Designing a minibinder against a phage-associated protein

The target was a phage-associated protein, or possibly one domain of it: MNQLVSAVEVAKLLLSYDPEREYFSDNKLISVEEDEVEPTQGNFRINKMLHICQMLHYAKYREPLFFEDLRAYKRGAIVYPIYKGFFNLYRQMLKPEEIQLNPKKKSFISKIYHYFKNYQNEQLEIFSHDDISWKQTWQRENDDDRMIINEENKKFYRDLLSHIVREVEFYQDAPIMNIN

The starting binder was a 64-residue minibinder: MSPESRARIPVVFISLMRYARYGFPSEEELRRRISKLSPEDLAIVKELMKELGVDVDIDLDEVR

Backbone model:
């Protein structure tokens, strides 16, 4: 059985790939709009990576990677415990081997990180906003921002993202791994 | 697209696939996103569309 993990552990692993905090930096995100509250670049990027990991996991395995909900915020999906607690995770300098995730999950997450880390922030935001689950949630009235991943949404991920899963897997294939 | 290209799929291609299947985002928004592509990324998008059979009523060369 493929057991669900915590998004906290996934976030720790993602941060462990960026020990200098150049990618998940605490620099303020430059806004081109009149937003009142700005996340840091690191907080923005880690939540986009978590969103991508969850969607691609649904596309490949038809089930979630982590048990925490995605929530539809203005700038895209976030994982609230990570969004709220980013600074505490940011300060932890863990190595990949210290993270309590099995090797298959680490490989899955690592490939996603290395594939998407060179995307621009705008591209990551577009990816997040164009998730049908985000769009449906954002359009609901009231304050329930929890994204629902039903069978229709799972089909959307399979139909749309299976090519992306393959590209991510090929990006880290044997030719790159032949470096001794 | 060949594995050795290793070029990352431009996000706009995902948007085009979504549009072709589900009708969103709007054609006007897609045109805006396409107009911002570098020439290199536009070429990748055009190749992917041909290879994967993605067909939309948007002339990628005339959006610029």
């Amino acid at each position: 059985m493929n057991q669900l993990v915590s998004a906290v552990e996934v976030a720790k692993l993602l941060l462990s790939y960026d020990p200098e905090r150049e990618y998940f930096s605490d620099n303020k995100l430059i806004s081109v709009e009149e937003d009142e509250v700005e996340p840091t670049q690191g907080n923005f990027r880690i939540n986009k990576m978590l969103h991508i990991c969850q969607m691609l996991h649904y596309a490949k395995y038809r089930e979630p990677l982590f048990f925490e909900d995605l929530r539809a915020y203005k700038r895209g999906a976030i994982v609230y415990p990570i969004y709220k607690g980013f600074f505490n995770l940011y300060r932890q300098m863990l190595k990949p081997e210290e993270i309590q995730l099995n090797p298959k999950k680490k490989s899955f997450i690592s490939k996603i990180y290395h594939y998407f880390k060179n995307y621009q922030n705008e591209q990551l935001e577009i990816f997040s906003h164009d998730d049908i689950s985000w769009k449906q949630t954002w359009q609901r009235e009231n304050d329930d921002d929890r994204m629902i991943i039903n069978e229709e949404n799972k089909k959307f991920y399979r139909d749309l993202l299976s090519h992306i899963v393959r590209e991510v897997e090929f990006y880290q294939d044997a030719p790159i791994m032949n470096i001794n | 697209m060949s594995p050795e290209s290793r070029a990352r799929i431009p996000v706009v291609f995902i948007s085009l696939m979504r549009y072709a299947r589900y009708g969103f985002p709007s054609e006007e928004e897609l045109r805006r996103r396409i107009s911002k592509l570098s020439p290199e990324d536009l070429a990748i998008v055009k190749e992917l569309m041909k290879e994967l059979g993605v067909d939309v009523d948007i002339d990628l060369d005339e959006v610029r």

The site was a mostly helical surface of the target, spanning residues 115 to 135 and 155 to 171. It mixed aromatic and aliphatic side chains, such as Tyr119, Phe127, Phe156 and Leu160, with acidic ones, such as Glu122, Asp130 and Asp159. All structures and outcomes here came from computational predictions assessed at the interface, and none was measured. The starting binder, which could not be placed reliably on the target, served as the current lead at the outset.

1. Under Phe13Leu + Leu52Phe, interaction with the target was predicted to be disfavoured. The edits traded an aromatic ring for a branched side chain in the binder's first helix and did the reverse in its third. Neither design had a dependable binding mode, so contacts could not explain the difference. The starting binder stayed.

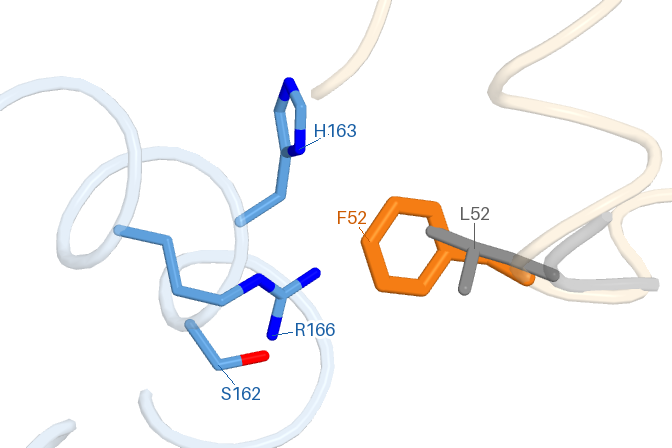
Leu52Phe near target Ser162, His163 and Arg166, with the old binder laid onto the new pose, the old side chain gray, the new one orange and target residues blue. These views use one predicted model apiece and draw its polar contacts as dashes; a bond that most other predictions lack is treated as absent in the text.

2. With Phe13Tyr + Phe24Tyr, predicted affinity increased greatly, and a defined pose appeared. Tyr13, in the binder's first helix, hydrogen-bonded to the backbone of target Leu160 and rested against His163 and Ile164. Tyr24, in the following loop, hydrogen-bonded to the backbone of target Asp130 and Ile132 and lay against both and Lys135. Tyrosine keeps the ring while adding a hydroxyl, which plausibly helped anchor the binder, though neither edit was tested alone. This mutant became the current lead.

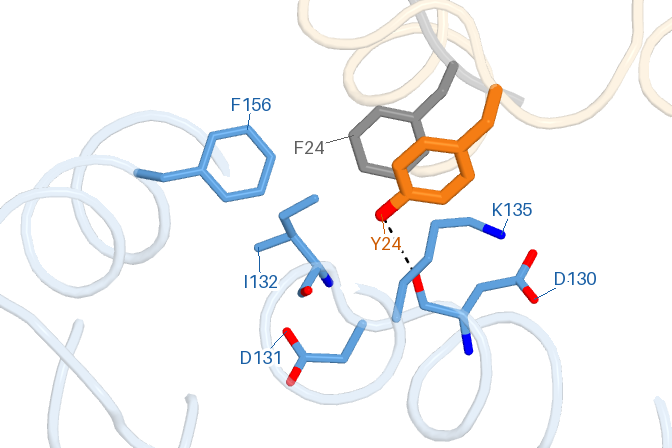
Phe24Tyr beside target Asp130, Ile132 and Lys135.

3. The Ile14Thr + Arg21Lys + Lys36Trp mutant compromised predicted affinity. In the first helix, Thr14 kept isoleucine's contact with target Phe127 but lost Leu160, while Lys21 gave up arginine's salt bridge to target Glu152 and its contact with Phe156. In the second helix, Trp36 replaced a salt bridge to target Glu122 with packing against Ile126. Elsewhere, binder Arg18 gained a salt bridge to target Asp130 and binder Tyr24 let go of target Ile132. The losses apparently outweighed the gains, and the edits were dropped.

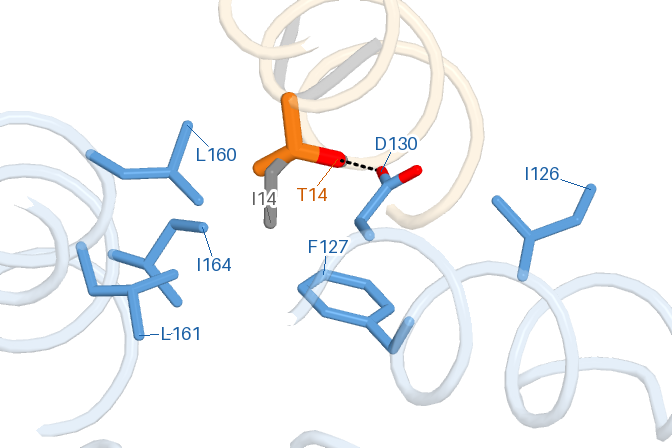
Ile14Thr among target Ile126, Phe127, Leu160 and Ile164.

4. Arg6Gln + Arg8Met + Arg32Asp, when placed in the current lead, shifted predicted binding very unfavourably, leaving no reliable pose. Arg6 and Arg8, in the first helix, had only grazed target Tyr171 and Gln123, respectively. Arg32, in the second, had formed a salt bridge with target Glu122. Aspartate there could repel its former partner, although the mutant also removed the other positive charges, so the cause was not isolated.

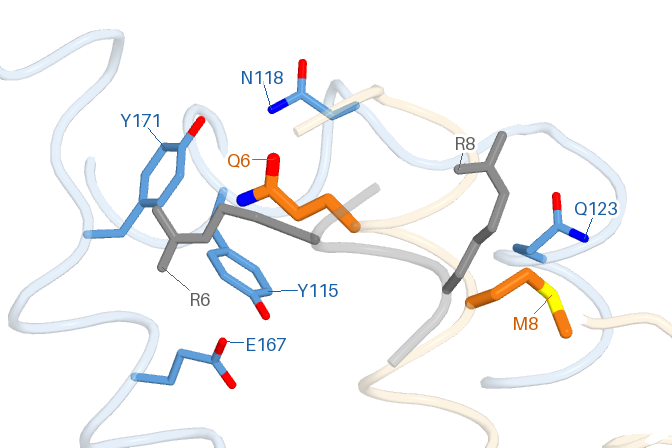
Arg8Met and Arg6Gln near target Tyr115, Gln123 and Tyr171.

5. When Pro10Ile + Tyr24Lys went into the binder, predicted affinity fell sharply and the pose became uncertain. Pro10, in the first helix, had lightly brushed target Tyr115, Tyr119, Phe127 and Ile164. Tyr24 had both packed and hydrogen-bonded around target Asp130 and Ile132. A flexible lysine may have been a poor substitute for that ring, especially beside target Lys135, but the bulkier residue at position 10 could also have mattered.

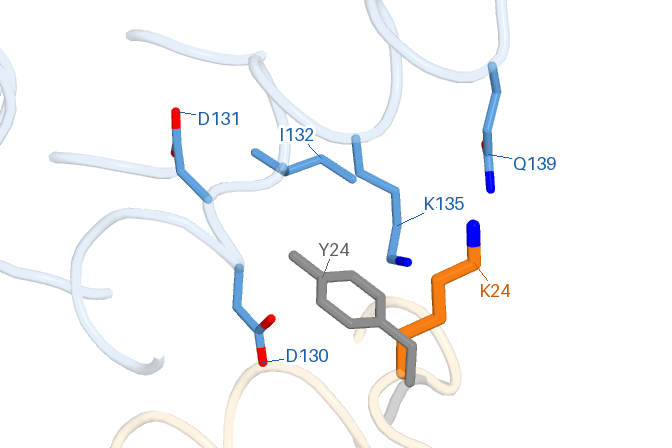
Tyr24Lys near target Asp130, Ile132 and Lys135, with the mutant laid onto the earlier design's pose.

6. Under Ile14Ser, the predicted interaction was strongly disfavoured. Binder Ile14 had sat against target Phe127 and Leu160, and with serine the binder could no longer be placed convincingly. In this lead, a small polar side chain probably left that hydrophobic patch underfilled.

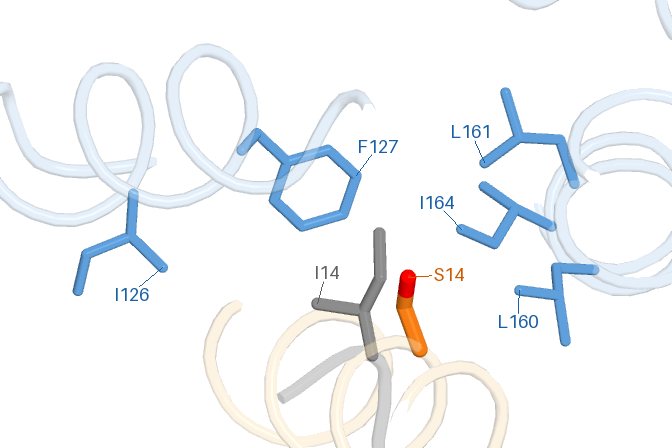
Ile14Ser facing target Phe127, Leu160 and Ile164.

7. With Arg18Leu, predicted affinity decreased steeply, again without a trustworthy pose. Arg18, in the binder's first helix, had hydrogen-bonded to the backbone of target Ile126 and Phe127 while lying against Asp130 and Phe156. Leucine's side chain cannot donate hydrogen bonds, and this particular arrangement of the binder seemed to depend on them.

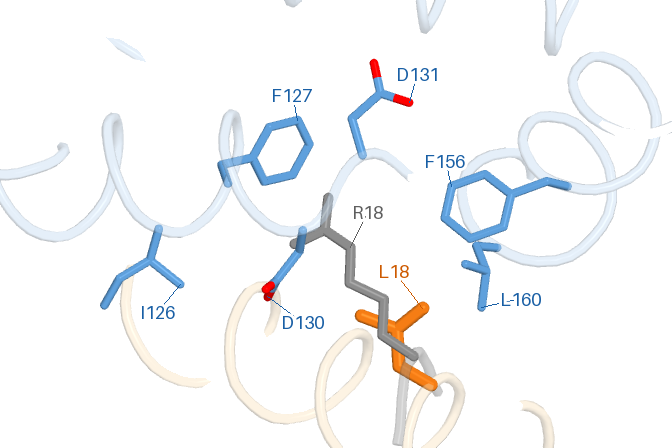
Arg18Leu near target Ile126, Phe127, Asp130 and Phe156.

8. The Pro10Gly + Ile14Ser + Leu48Tyr mutant badly compromised predicted affinity. It shrank the first-helix residues facing target Phe127 and enlarged Leu48, which had reached target His163 from the third helix. No clear binding mode remained. Ile14Ser had already produced such a result alone, so the other edits could not be judged separately.

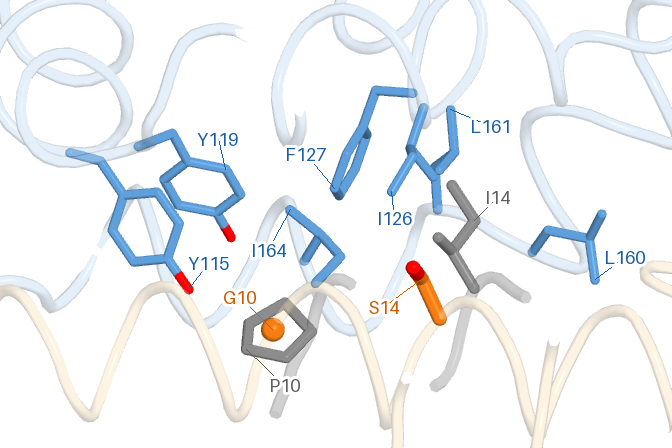
Ile14Ser and Pro10Gly near target Tyr119, Phe127, Leu160 and Ile164.

9. Ile14Thr, when placed alone in the current lead, shifted predicted binding very unfavourably. Threonine is branched like isoleucine but smaller and more polar, and probably covered target Phe127 and Leu160 less well. The pose was lost, although it had survived the same edit in mutant 3, a sign that the effect depended on the rest of the binder.

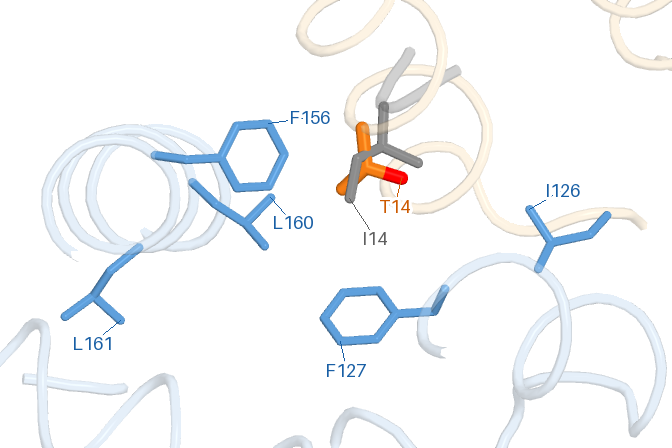
Ile14Thr beside target Phe127, Leu160 and Leu161.

10. When Tyr13Arg + Arg32Gln went into the binder, predicted affinity fell a long way, and no dependable pose was found. The first edit removed the tyrosine that had lain against target His163 and Ile164 and hydrogen-bonded to the Leu160 backbone. The second removed the charge that had paired with target Glu122. Either loss might have been responsible.

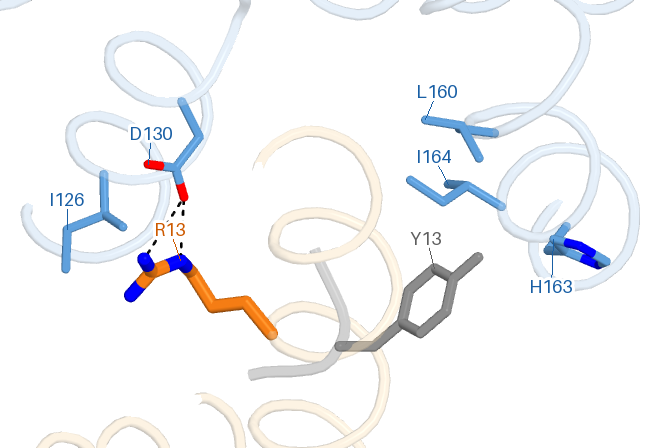
Tyr13Arg near target Leu160, His163 and Ile164.

11. Under Ser15Arg, the predicted interaction was heavily disfavoured. Ser15, in the binder's first helix, had made only glancing contact with target Ile126, yet the mutant had no settled pose. The old contact did not explain so large an effect, though there may have been too little room for arginine.

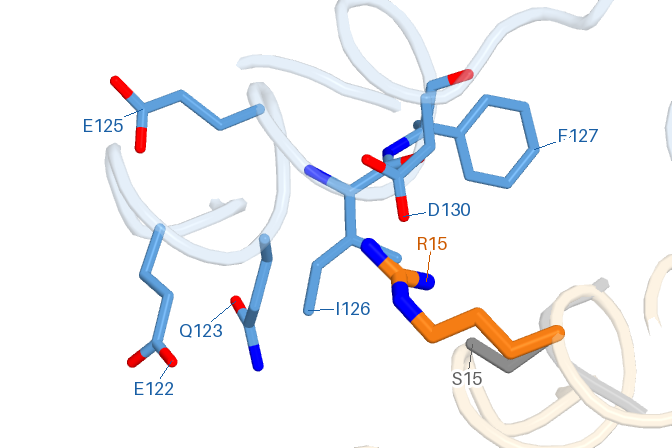
Ser15Arg near target Glu122, Ile126 and Asp130, with the mutant laid onto the earlier design's pose.

12. With Ala7Phe + Tyr24Arg, predicted affinity decreased greatly and the binder's placement became unreliable. Ala7, in the first helix, had fitted against target Tyr119, where a phenyl ring might be crowded. The loop also lost the tyrosine that had engaged target Asp130, Ile132 and Lys135. As in mutant 5, a positive residue at position 24 came with a second edit, so its own cost stayed unknown.

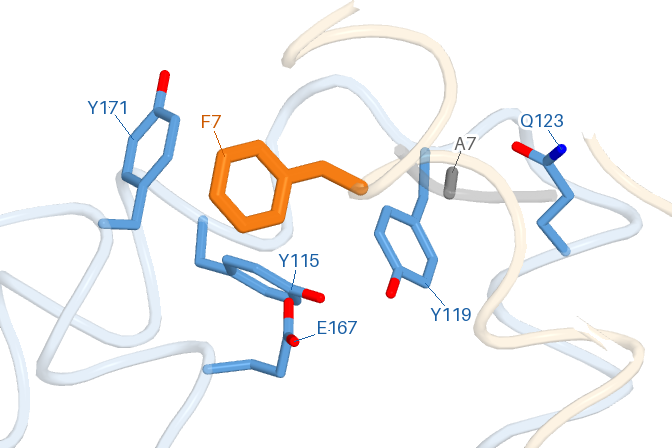
Ala7Phe near target Tyr115, Tyr119 and Gln123, with the mutant laid onto the earlier design's pose.

13. The Pro10Gly + Ile14Ser + Arg18Leu mutant boosted predicted affinity and became the current lead. The pose shifted. Leu18 lacked arginine's backbone hydrogen bonds but still lay against target Asp130 and Phe156, and now reached Leu160. Ser14 only skimmed target Phe127, Leu160 and Ile164, Gly10 skimmed Tyr119 and Phe127, and binder Arg21 left target Phe156. Ile14Ser and Arg18Leu had each been very damaging alone. Perhaps the smaller residues at 10 and 14 let the helix settle differently, so that leucine could use the hydrophobic patch. The gain belonged to the combination.

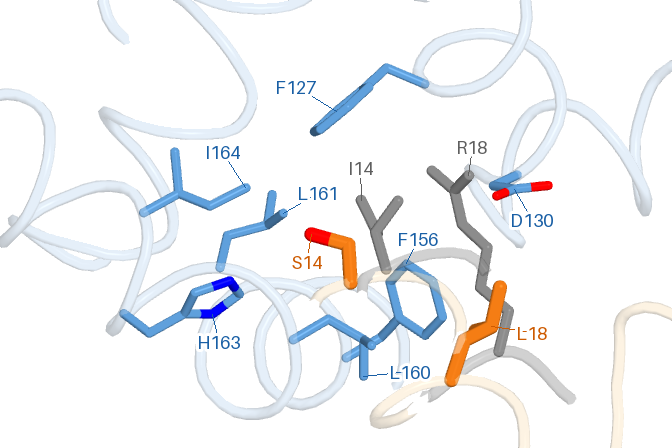
Arg18Leu and Ile14Ser among target Phe127, Asp130, Phe156 and Leu160.

14. Arg6Tyr + Tyr13Arg, when placed in the new lead, shifted predicted binding unfavourably. Binder Arg6 had by now come to lie against target Tyr115 and Tyr171, whereas Tyr6 merely brushed Tyr119. Arg13 kept tyrosine's contact with target His163 and added a salt bridge to Glu167. Arginine pairs well with aromatic rings, so the loss at position 6 may have outweighed the new charge pair. Neither edit was kept.

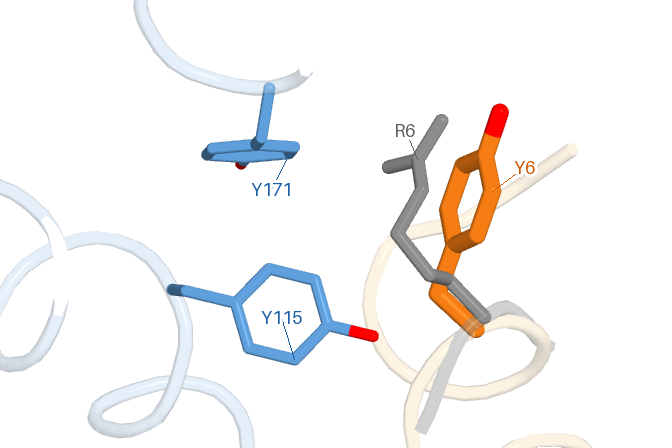
Arg6Tyr beside target Tyr115 and Tyr171.

15. When Leu18Tyr + Arg21His + Arg32Pro went into the binder, predicted affinity fell sharply despite added contacts. Tyr18 kept leucine's partners and also reached target Leu161. His21 lay against target Leu160, where arginine had only grazed Asp159, and binder Ser15 and Tyr24 gained hydrogen bonds. Pro32, however, lost the salt bridge to target Glu122, and proline may also have disturbed the second helix. That was a plausible cause, though not an isolated one, and the current lead stayed.

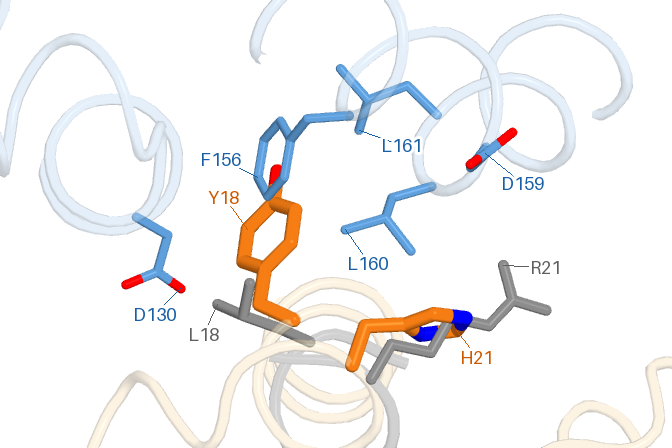
Leu18Tyr and Arg21His near target Asp130, Phe156, Asp159, Leu160 and Leu161.

16. Under Ser14Arg, the predicted interaction was favoured. Where binder Ser14 had made only faint contact, arginine packed against target Phe127 and Leu160 and hydrogen-bonded to Tyr119. Its long aliphatic stem probably restored the kind of coverage isoleucine had once given, while its polar tip found a partner. This edit was carried forward.

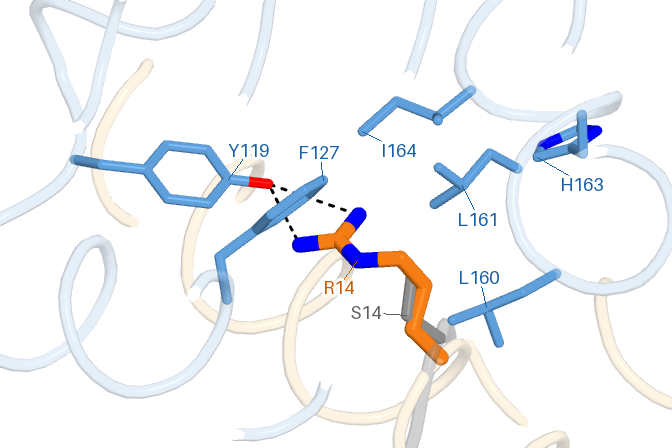
Ser14Arg among target Tyr119, Phe127 and Leu160.

Mutant 16 was the best design overall, with a confidently modelled interface and far better predicted binding than the start. It carried Pro10Gly + Phe13Tyr + Ile14Arg + Arg18Leu + Phe24Tyr: MSPESRARIGVVYRSLMLYARYGYPSEEELRRRISKLSPEDLAIVKELMKELGVDVDIDLDEVR

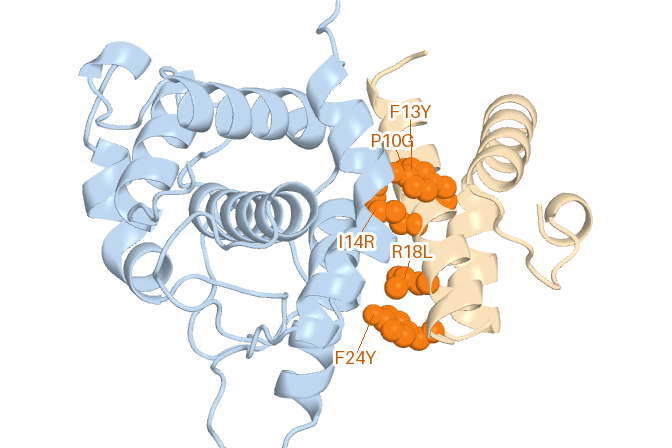
The whole final complex, with the target pale blue, the binder pale orange and side chains that differ from the start as orange spheres.

The predictions favoured a binder whose first helix covered the target's hydrophobic patch at Phe127, Phe156 and Leu160. Binder position 14 did best with a long side chain that could both pack and hydrogen-bond, while Met17 and Leu18 supplied nonpolar contact. Leu18 was favoured only alongside the edits at 10 and 14. On either side, the predictions favoured tyrosines: Tyr13 against target His163 and the Ile164 backbone, and Tyr24 against target Asp130 and Lys135.

Around that centre, the favoured design laid Arg6 against target Tyr115 and Tyr171, directed Arg21 and Tyr22 at target Asp159, and rested Leu48 and Leu52 on target His163. Its second helix met acidic groups with positive ones, pairing Arg32 and Lys36 with target Glu122, and Arg33 with target Asp130.

The predictions argued against arginine at binder position 15 and against shrinking position 14 on its own. Mutants that replaced Arg32, put a positive residue in place of either tyrosine at 13 or 24, or enlarged Ala7 also fared worse, though always with other edits present. Above all, the predictions favoured side chains that suited their neighbours and the pose, since neither extra contacts nor an edit's effect alone reliably foretold how a combination would fare.